# Mutating a minibinder against Siglec-7

The target is isoform 4 of sialic acid-binding Ig-like lectin 7 (Siglec-7).

Target sequence: MLLLLLLPLLWGRERVEGQKSNRKDYSLTMQSSVTVQEGMCVHVRCSFSYPVDSQTDSDPVHGYWFRAGNDISWKAPVATNNPAWAVQEETRDRFHLLGDPQTKNCTLSIRDARMSDAGRYFFRMEKGNIKWNYKYDQLSVNVTG

Starting binder, the first baseline: QSKAARIKYYAQVFKQPLQLNKDEQNGEEKKSAAALFAEAVKKVGGDPEYVKAFAEVLKEFQQ

Predicted starting complex, target first:
């Protein structure tokens, strides 16, 4: 009786392929949280992936670190490599996108940490028409006094 | 930082959510341009110089 279930396993992958999304091609690798003492500095190593598309091959890659939360009406990143975007004033010159998104690096640098920096953050990438929010791989920042 | 520079900054920050759209990964509720404008005005206490700059952003966005 147990062996009757093995036959579907040999070709079960074909039945699932039509339901796959492009989400598999977007991944981000980073620690889930960081703790930093107020006034100190920290780097959070981060790398990401996105689908290869020959039509956008020459397009620059822009990265954005956003504070997670419900206030979407005032959408300024805390760090970006896109000079056309205004960054959050509260974190300006303290949060830096240290990694070059062109090399799939999203490493975040926090300098002179403040208690108000505590919270959750997520990365967004843009490359031509390719745009992705890595919302399932957020960074929790904790600040100690 | 001069008031003129601060007005430019706030106008750009107001422009950014107008440029962003909800996508499959965003999950955020899309707000109308009128709602975003009202929130921007509230953040600057209704200062008429800022409000004028925000209105100019809306006109450009509609073109």
């Amino acid at each position: 009786m147990l062996l009757l279930l093995l036959l579907p396993l040999l070709w079960g992958r074909e039945r699932v392929e039509g339901q796959k999304s492009n989400r598999k091609d977007y991944s981000l690798t980073m620690q889930s949280s960081v703790t930093v003492q107020e006034g100190m500095c920290v780097h959070v190593r981060c790398s990401f992936s996105y689908p290869v598309d020959s039509q956008t091959d020459s397009d620059p890659v822009h990265g954005y670190w956003f504070r997670a939360g419900n206030d979407i009406s005032w959408k300024a990143p805390v760090a970006t490599n896109n000079p056309a975007w205004a960054v959050q004033e509260e974190t300006r010159d303290r949060f830096h996108l240290l990694g070059d998104p062109q090399t799939k690096n999203c490493t975040l640098s926090i300098r002179d940490a403040r208690m108000s920096d505590a919270g959750r953050y997520f990365f967004r990438m843009e490359k031509g028409n390719i745009k992705w929010n890595y919302k399932y791989d957020q960074l929790s920042v904790n600040v100690t006094g | 930082q001069s008031k003129a520079a601060r007005i430019k900054y706030y106008a750009q920050v107001f422009k950014q959510p107008l440029q962003l759209n909800k996508d499959e990964q965003n999950g955020e509720e899309k707000k109308s341009a009128a709602a975003l404008f009202a929130e921007a005005v509230k953040k600057v206490g209704g200062d008429p110089e800022y409000v004028k700059a925000f209105a100019e952003v809306l006109k450009e966005f509609q073109q």

All structures and binding effects here are computed predictions, not measurements.

## Round 1: Pro17Ile/Ala40Thr

The binder's Pro17, in helix 1, rests against target Ser73 and Lys75, and its Ala40, in helix 2, against Trp74. Together, the mutations are predicted to make it bind far better, giving a new baseline.

Ile17 keeps Lys75, Thr40 meets Ile72, and binder Leu20 gains target Phe66, though a few other contacts lapse. Replacing proline restores a backbone hydrogen-bond donor and may steady the helix, but either mutation could be responsible.

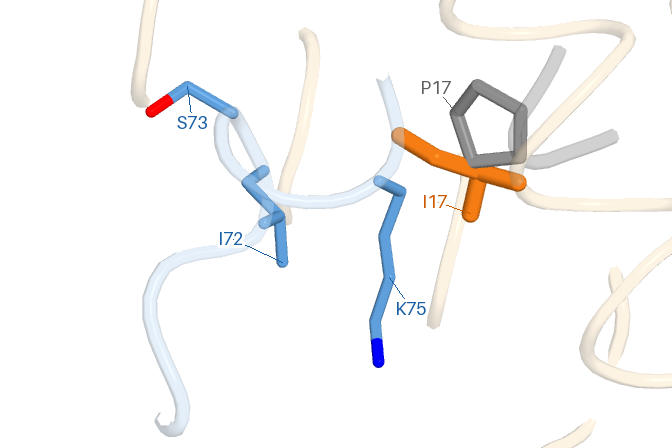
Pro17Ile beside target Ile72, Ser73 and Lys75, with the old side chain gray, the new one orange and target residues blue. Each close-up shows one of several predicted models, with close polar atoms joined by dashes; the text follows the consensus of the predictions, so the two can differ.

## Round 2: Gly27Asp/Ala33Asn

Neither binder Gly27, in the loop, nor Ala33, in helix 2, has a lasting target contact. For this pair, the model expects binding to fall sharply, so the baseline stays.

Asn33 hydrogen-bonds to target Lys75, while Asp27 finds no partner. The binder repositions, losing the bond from its Tyr9 to Val87 and the salt bridge from its Lys43 to Asp71. The new hydrogen bonds apparently cannot compensate.

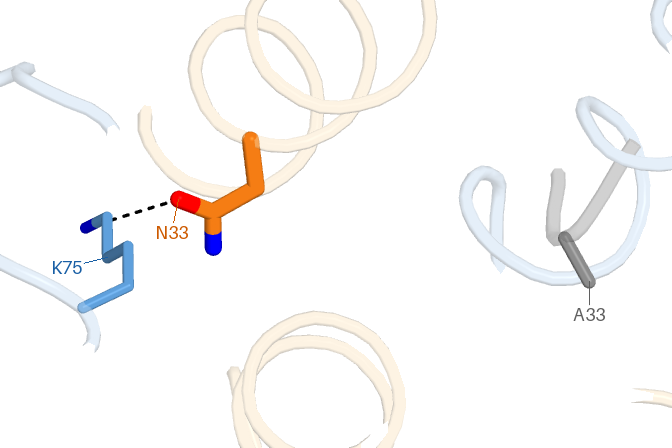
Ala33Asn near target Lys75, with the old binder overlaid on the new pose.

## Round 3: Tyr9Arg/Glu24Leu

Binder Tyr9, in helix 1, lies against target Ala86 and Glu89 and hydrogen-bonds to the Val87 backbone. Loop residue Glu24 grazes Lys135. The pair weakens predicted affinity and is dropped.

Arg9 keeps the backbone bond and forms a salt bridge with Glu89, but leaves Ala86. Leu24 makes no lasting contact, and the binder moves. An exposed charge pair may be a poor trade for the ring's packing.

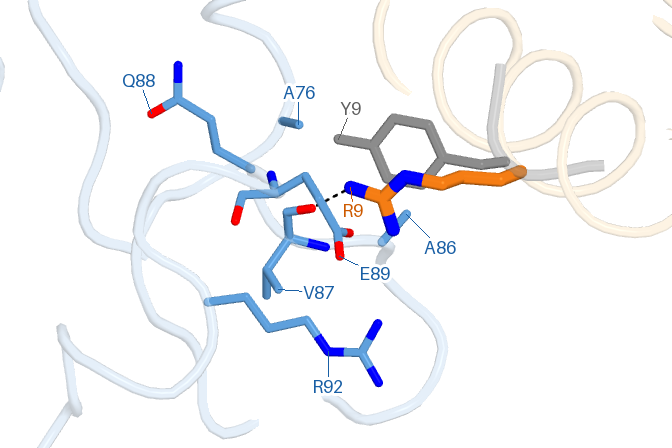
Tyr9Arg with target Ala86, Val87 and Glu89.

## Round 4: Gln12Lys/Asn26Leu

Binder Gln12, in helix 1, hydrogen-bonds to the target's Ala84 backbone and touches Ala86, while loop residue Asn26 has no regular partner. The mutated binder is predicted to bind worse and is set aside.

Lys12 keeps both contacts and adds Trp85, and Leu26 remains unengaged. The cost may lie nearby: binder Gln16 loses its bond to the Lys75 backbone, and Gln25 leaves Trp132.

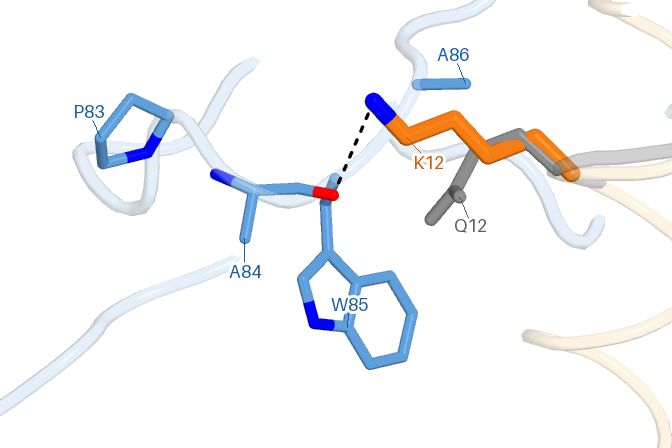
Gln12Lys with target Ala84, Trp85 and Ala86.

## Round 5: Glu24Ser/Phe54Leu

The binder's Glu24 only brushes target Lys135, and its Phe54, in helix 3, has no lasting target contact. The model expects binding to rise, and this becomes the baseline.

Neither new side chain engages the target, but binder Glu28 gains a hydrogen bond to Asn133. The benefit is probably indirect, perhaps through loop shape or helix packing.

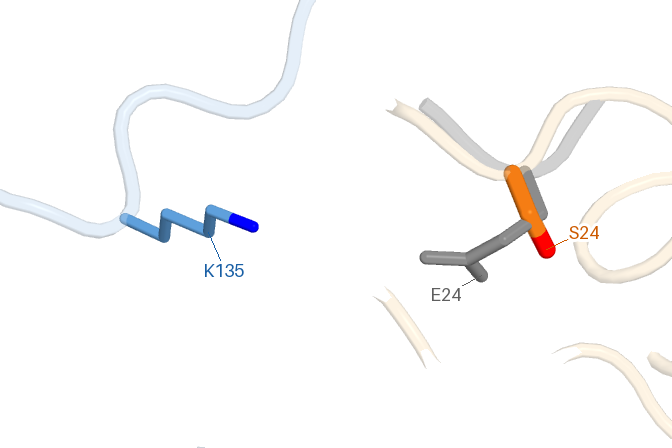
Glu24Ser near target Lys135.

## Round 6: Gln19Val/Glu28Val

Binder Gln19, in helix 1, skims target Lys131. Glu28, in the loop, hydrogen-bonds to Asn133 and forms a salt bridge with Lys135. These mutations lower predicted affinity and are not kept.

Val19 grazes Trp85. Val28 still touches Lys135 but can supply neither charge nor a side-chain hydrogen bond, a plausible cause of the decline.

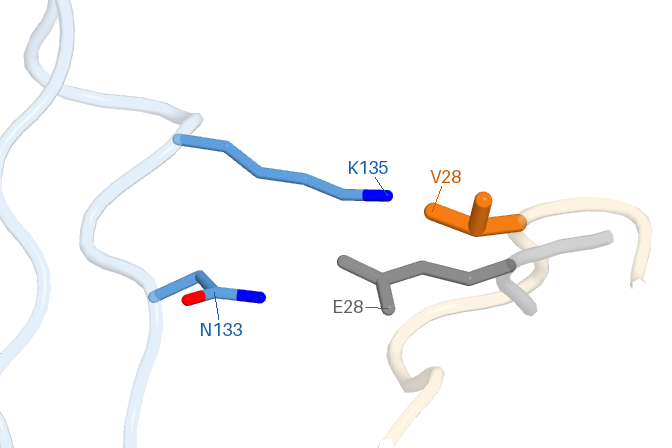
Glu28Val with target Asn133 and Lys135.

## Round 7: Tyr9Leu/Asp23Ser

Binder Tyr9 contacts target Ala86 and the Val87 backbone. Asp23, in helix 1, forms salt bridges with Arg124 and Lys131, despite sitting near the like-charged Glu126. The variant is predicted to bind far worse and is discarded.

The model cannot place it reliably, so its contacts are unknown. Losing the aromatic ring, the acid's charge or both could explain this.

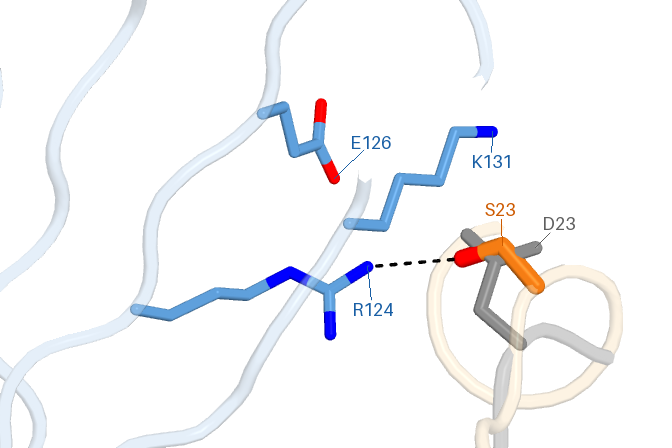
Asp23Ser with target Arg124, Glu126 and Lys131.

## Round 8: Tyr9Ile/Glu28Asp

In the baseline, Tyr9 engages target Ala86 and Val87, and Glu28 engages Asn133 and Lys135. The model expects binding to drop steeply, and the baseline stands.

Ile9 no longer holds the target, suggesting that hydrophobicity alone is insufficient here. The shorter Asp28 keeps the Lys135 salt bridge but loses Asn133, and binder Gln16 loses its Lys75 bond.

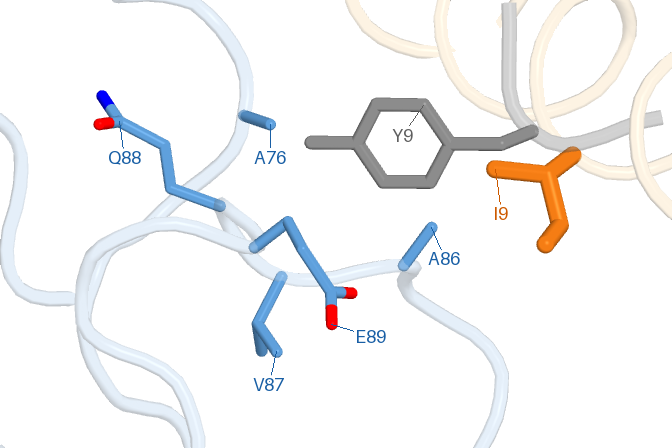
Tyr9Ile with target Ala86, Val87 and Glu89.

## Round 9: Gln12Val/Glu28Asp

Binder Gln12 bonds to the target's Ala84 backbone, and Glu28 links Asn133 and Lys135. This combination greatly weakens predicted affinity and is dropped.

Val12 touches Ala86 but has no polar group for Ala84. As in round 8, Asp28 keeps only the salt bridge and Gln16 loses Lys75. The forfeited hydrogen bonds likely matter, though Asp28 is never tested alone.

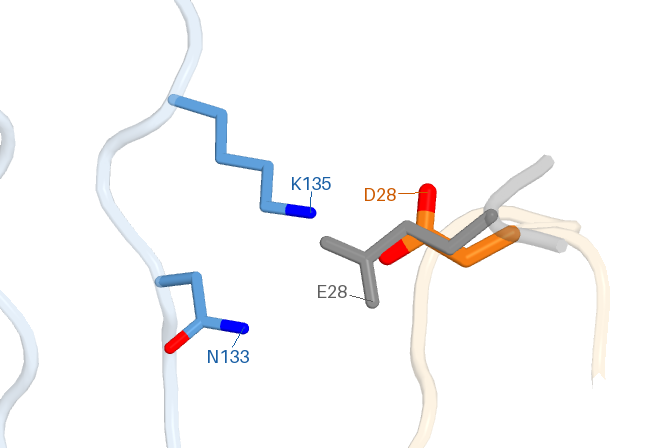
Glu28Asp with target Asn133 and Lys135.

## Round 10: Gln12Asp/Glu39Ser

Binder Gln12 contacts target Ala84 and Ala86, while Glu39, in helix 2, brushes Ile72. The pair is predicted to make the binder bind worse, so it is not adopted.

Asp12 merely grazes Ala86, and Ser39 loses touch with the target. Aspartate is shorter than glutamine and cannot donate a hydrogen bond to a backbone carbonyl, which may explain the lost Ala84 bond.

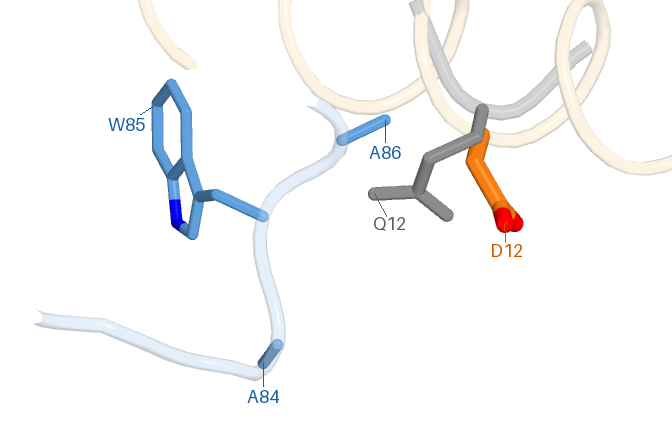
Gln12Asp with target Ala84, Trp85 and Ala86.

## Round 11: Ile17Val/Asn26Gln

The binder's Ile17 sits against target Ile72 and Lys75, and its Asn26 has no regular partner. The model expects binding to rise, and both mutations enter the baseline.

Val17 preserves both contacts. Gln26 lies against Trp132 and Asn133, hydrogen-bonds to the Asn133 backbone, and bonds to Lys135 through its own backbone. It takes over Trp132 and Asn133 from binder Gln25, so the gain may reflect a better-seated loop.

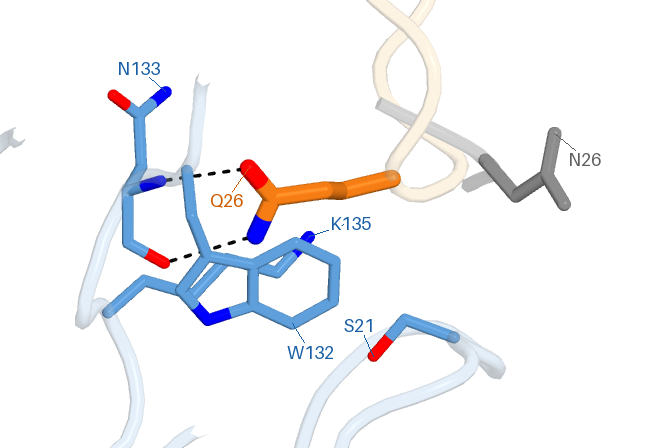
Asn26Gln with target Trp132, Asn133 and Lys135.

## Round 12: Tyr9Gln/Glu39Ser

Binder Tyr9 spans target Ala86, Val87 and Glu89, and Glu39 leans on Ile72. The pair sharply reduces predicted affinity and is discarded.

Gln9 only skims Val87 and Glu89, and Ser39 grazes Ser73. Binder Tyr10 and Val13 pick up Trp74, evidently without making up the loss. Glutamine can hydrogen-bond, but may lack the reach and flat surface needed at position 9.

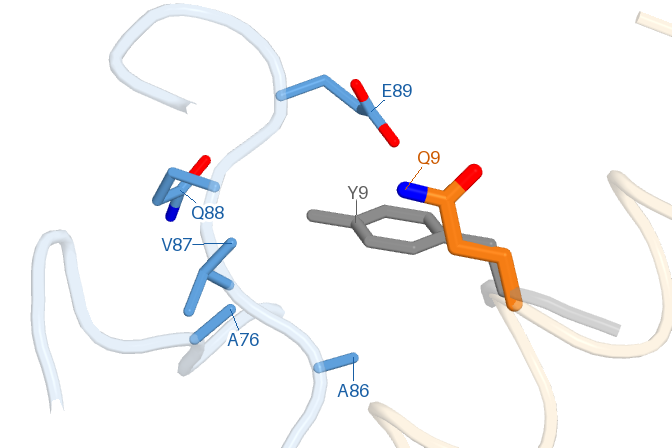
Tyr9Gln with target Ala86, Val87 and Glu89.

## Round 13: Tyr9Arg/Lys43Phe

Binder Tyr9 covers target Ala86 and Glu89 and bonds to Val87. Lys43, in helix 2, forms a salt bridge with Asp71. The variant is predicted to bind far worse, leaving the baseline unchanged.

Arg9 again keeps Val87 and pairs with Glu89 while leaving Ala86. Phe43 touches Ile72 but gives up the salt bridge, and binder Gln25 displaces Gln26 at Trp132 and Asn133. Any of these changes could contribute.

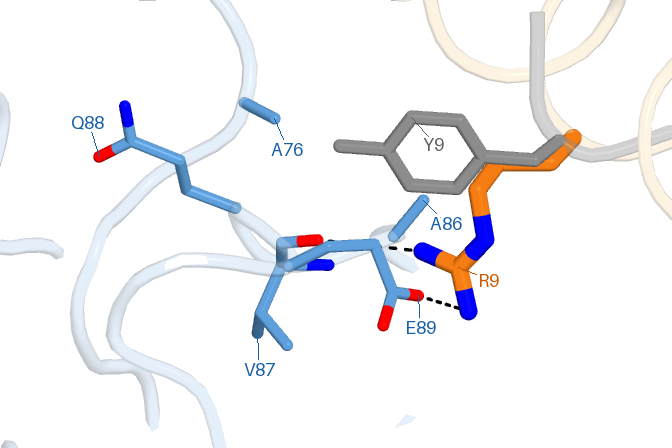
Tyr9Arg with target Ala86, Val87 and Glu89.

## Round 14: Val17Tyr/Gln26Thr

Binder Val17 touches target Ile72 and Lys75, while Gln26 engages Trp132, Asn133 and Lys135. The model expects binding to fall, and the pair is dropped.

Tyr17 retains both partners, but Thr26 keeps none, and binder Gln25 recovers Trp132. Threonine's shorter reach is the more visible explanation, although tyrosine's bulk may also cost something.

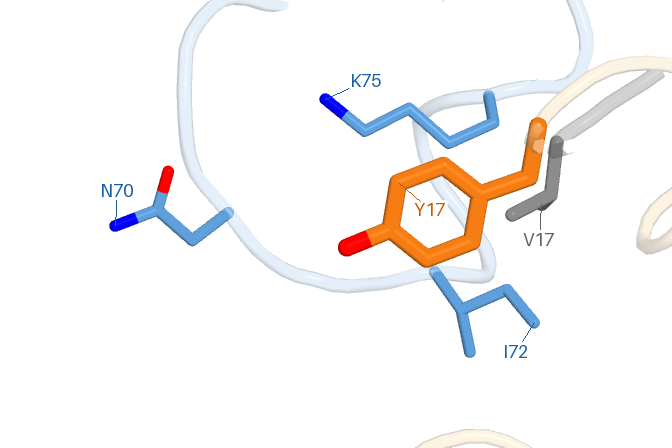
Val17Tyr with target Asn70, Ile72 and Lys75.

## Round 15: Val13Ala/Glu39Gln

Binder Val13, in helix 1, lightly touches target Ile72, Ala76 and Ala86, and Glu39 rests on Ile72. The mutations greatly weaken predicted affinity and are not kept.

Ala13 meets Trp74 instead, and Gln39 grazes Ser73. Both leave Ile72, but such modest contact changes do not readily explain so large a decline.

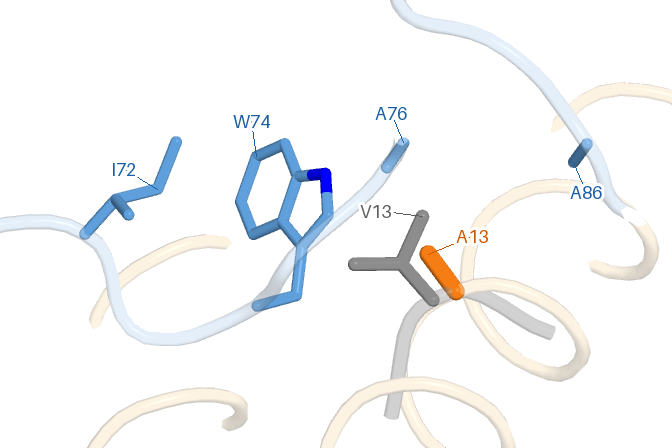
Val13Ala with target Ile72, Trp74, Ala76 and Ala86.

## Round 16: Tyr9Asn/Thr40Lys

Binder Tyr9 contacts target Ala86, Val87 and Glu89, while Thr40 just reaches Ile72. The variant is predicted to bind far worse, and the baseline stays.

No dependable binding arrangement emerges. Asparagine may be too short to stand in for tyrosine, and a long, charged lysine may fit poorly beside Ile72.

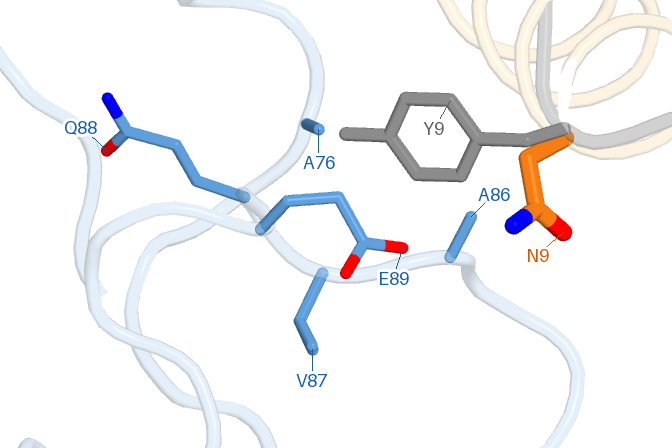
Tyr9Asn near target Ala86, Val87 and Glu89, with the variant overlaid on the earlier design's pose.

## Round 17: Tyr9Phe/Gln16Lys

Binder Tyr9 bonds to the target's Val87 backbone. Gln16, in helix 1, bonds to the Lys75 and Ala86 backbones and nestles against Trp85 and Ala86. The model expects binding to fall steeply, so neither mutation is retained.

The binder's placement becomes uncertain. Phenylalanine lacks the hydroxyl, while lysine cannot accept hydrogen bonds and brings positive charge near Lys75. The two effects cannot be separated.

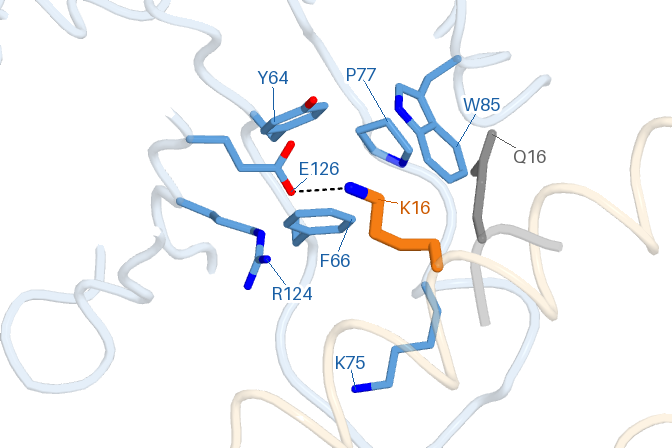
Gln16Lys with target Lys75, Trp85 and Arg124.

## Round 18: Tyr9Met/Leu20Ile

Binder Tyr9 meets target Ala86, Val87 and Glu89. Leu20, in helix 1, fits among Phe66, Lys75, Trp85 and Arg124. The pair severely weakens predicted affinity and is discarded.

Again the model finds no trustworthy placement. Methionine offers neither ring nor hydroxyl, and isoleucine branches nearer the backbone than leucine, possibly spoiling the fit.

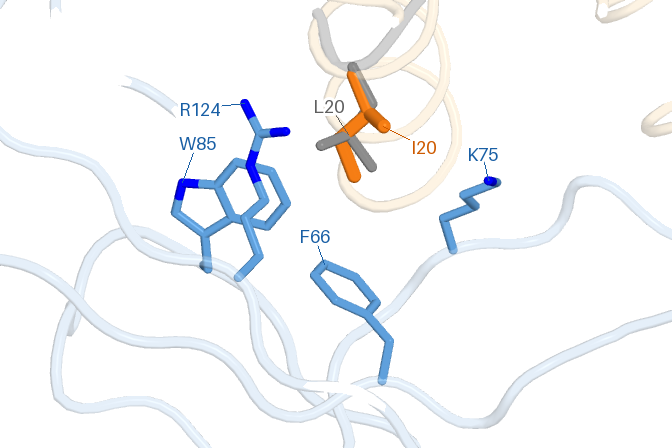
Leu20Ile with target Phe66, Lys75, Trp85 and Arg124.

## The best design

The round 11 baseline is the best overall, carrying Pro17Val/Glu24Ser/Asn26Gln/Ala40Thr/Phe54Leu relative to the start. It is predicted to bind far better than the starting binder, with a confidently modelled interface.

Final sequence: QSKAARIKYYAQVFKQVLQLNKDSQQGEEKKSAAALFAETVKKVGGDPEYVKALAEVLKEFQQ

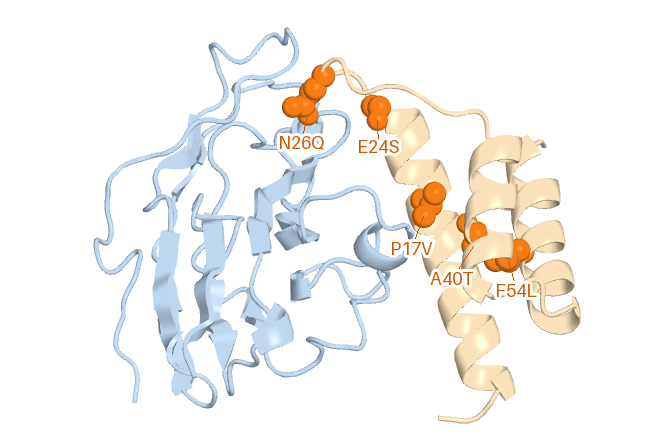
The final complex, with the target pale blue, the binder pale orange and side chains that differ from the start as orange spheres.

## What the target wants

Because mutations come in pairs, preferences at single positions are inferences.

The predictions favor a first helix that hydrogen-bonds to the target's backbone: Tyr9 to Val87, Gln12 to Ala84, and Gln16 to Lys75 and Ala86. Every variant replacing one of these fares worse, and the evidence is broadest for Tyr9, which combines a ring with a hydroxyl. The same helix supplies nonpolar packing, with a compact residue such as valine at 17 against target Ile72 and Lys75, and leucine at 20 against Phe66 and Trp85.

Around this core, the predictions favor complementary charges: binder Asp23 for Arg124 and Lys131, Glu28 for Lys135, and Lys43 for Asp71. They also favor glutamine at loop position 26, reaching target Trp132 and Asn133, and keeping Val13 and Glu39 beside Ile72.

They disfavor shortening the polar side chains that reach the target, trading salt bridges for hydrophobic contact, and adding contacts at the expense of existing backbone hydrogen bonds.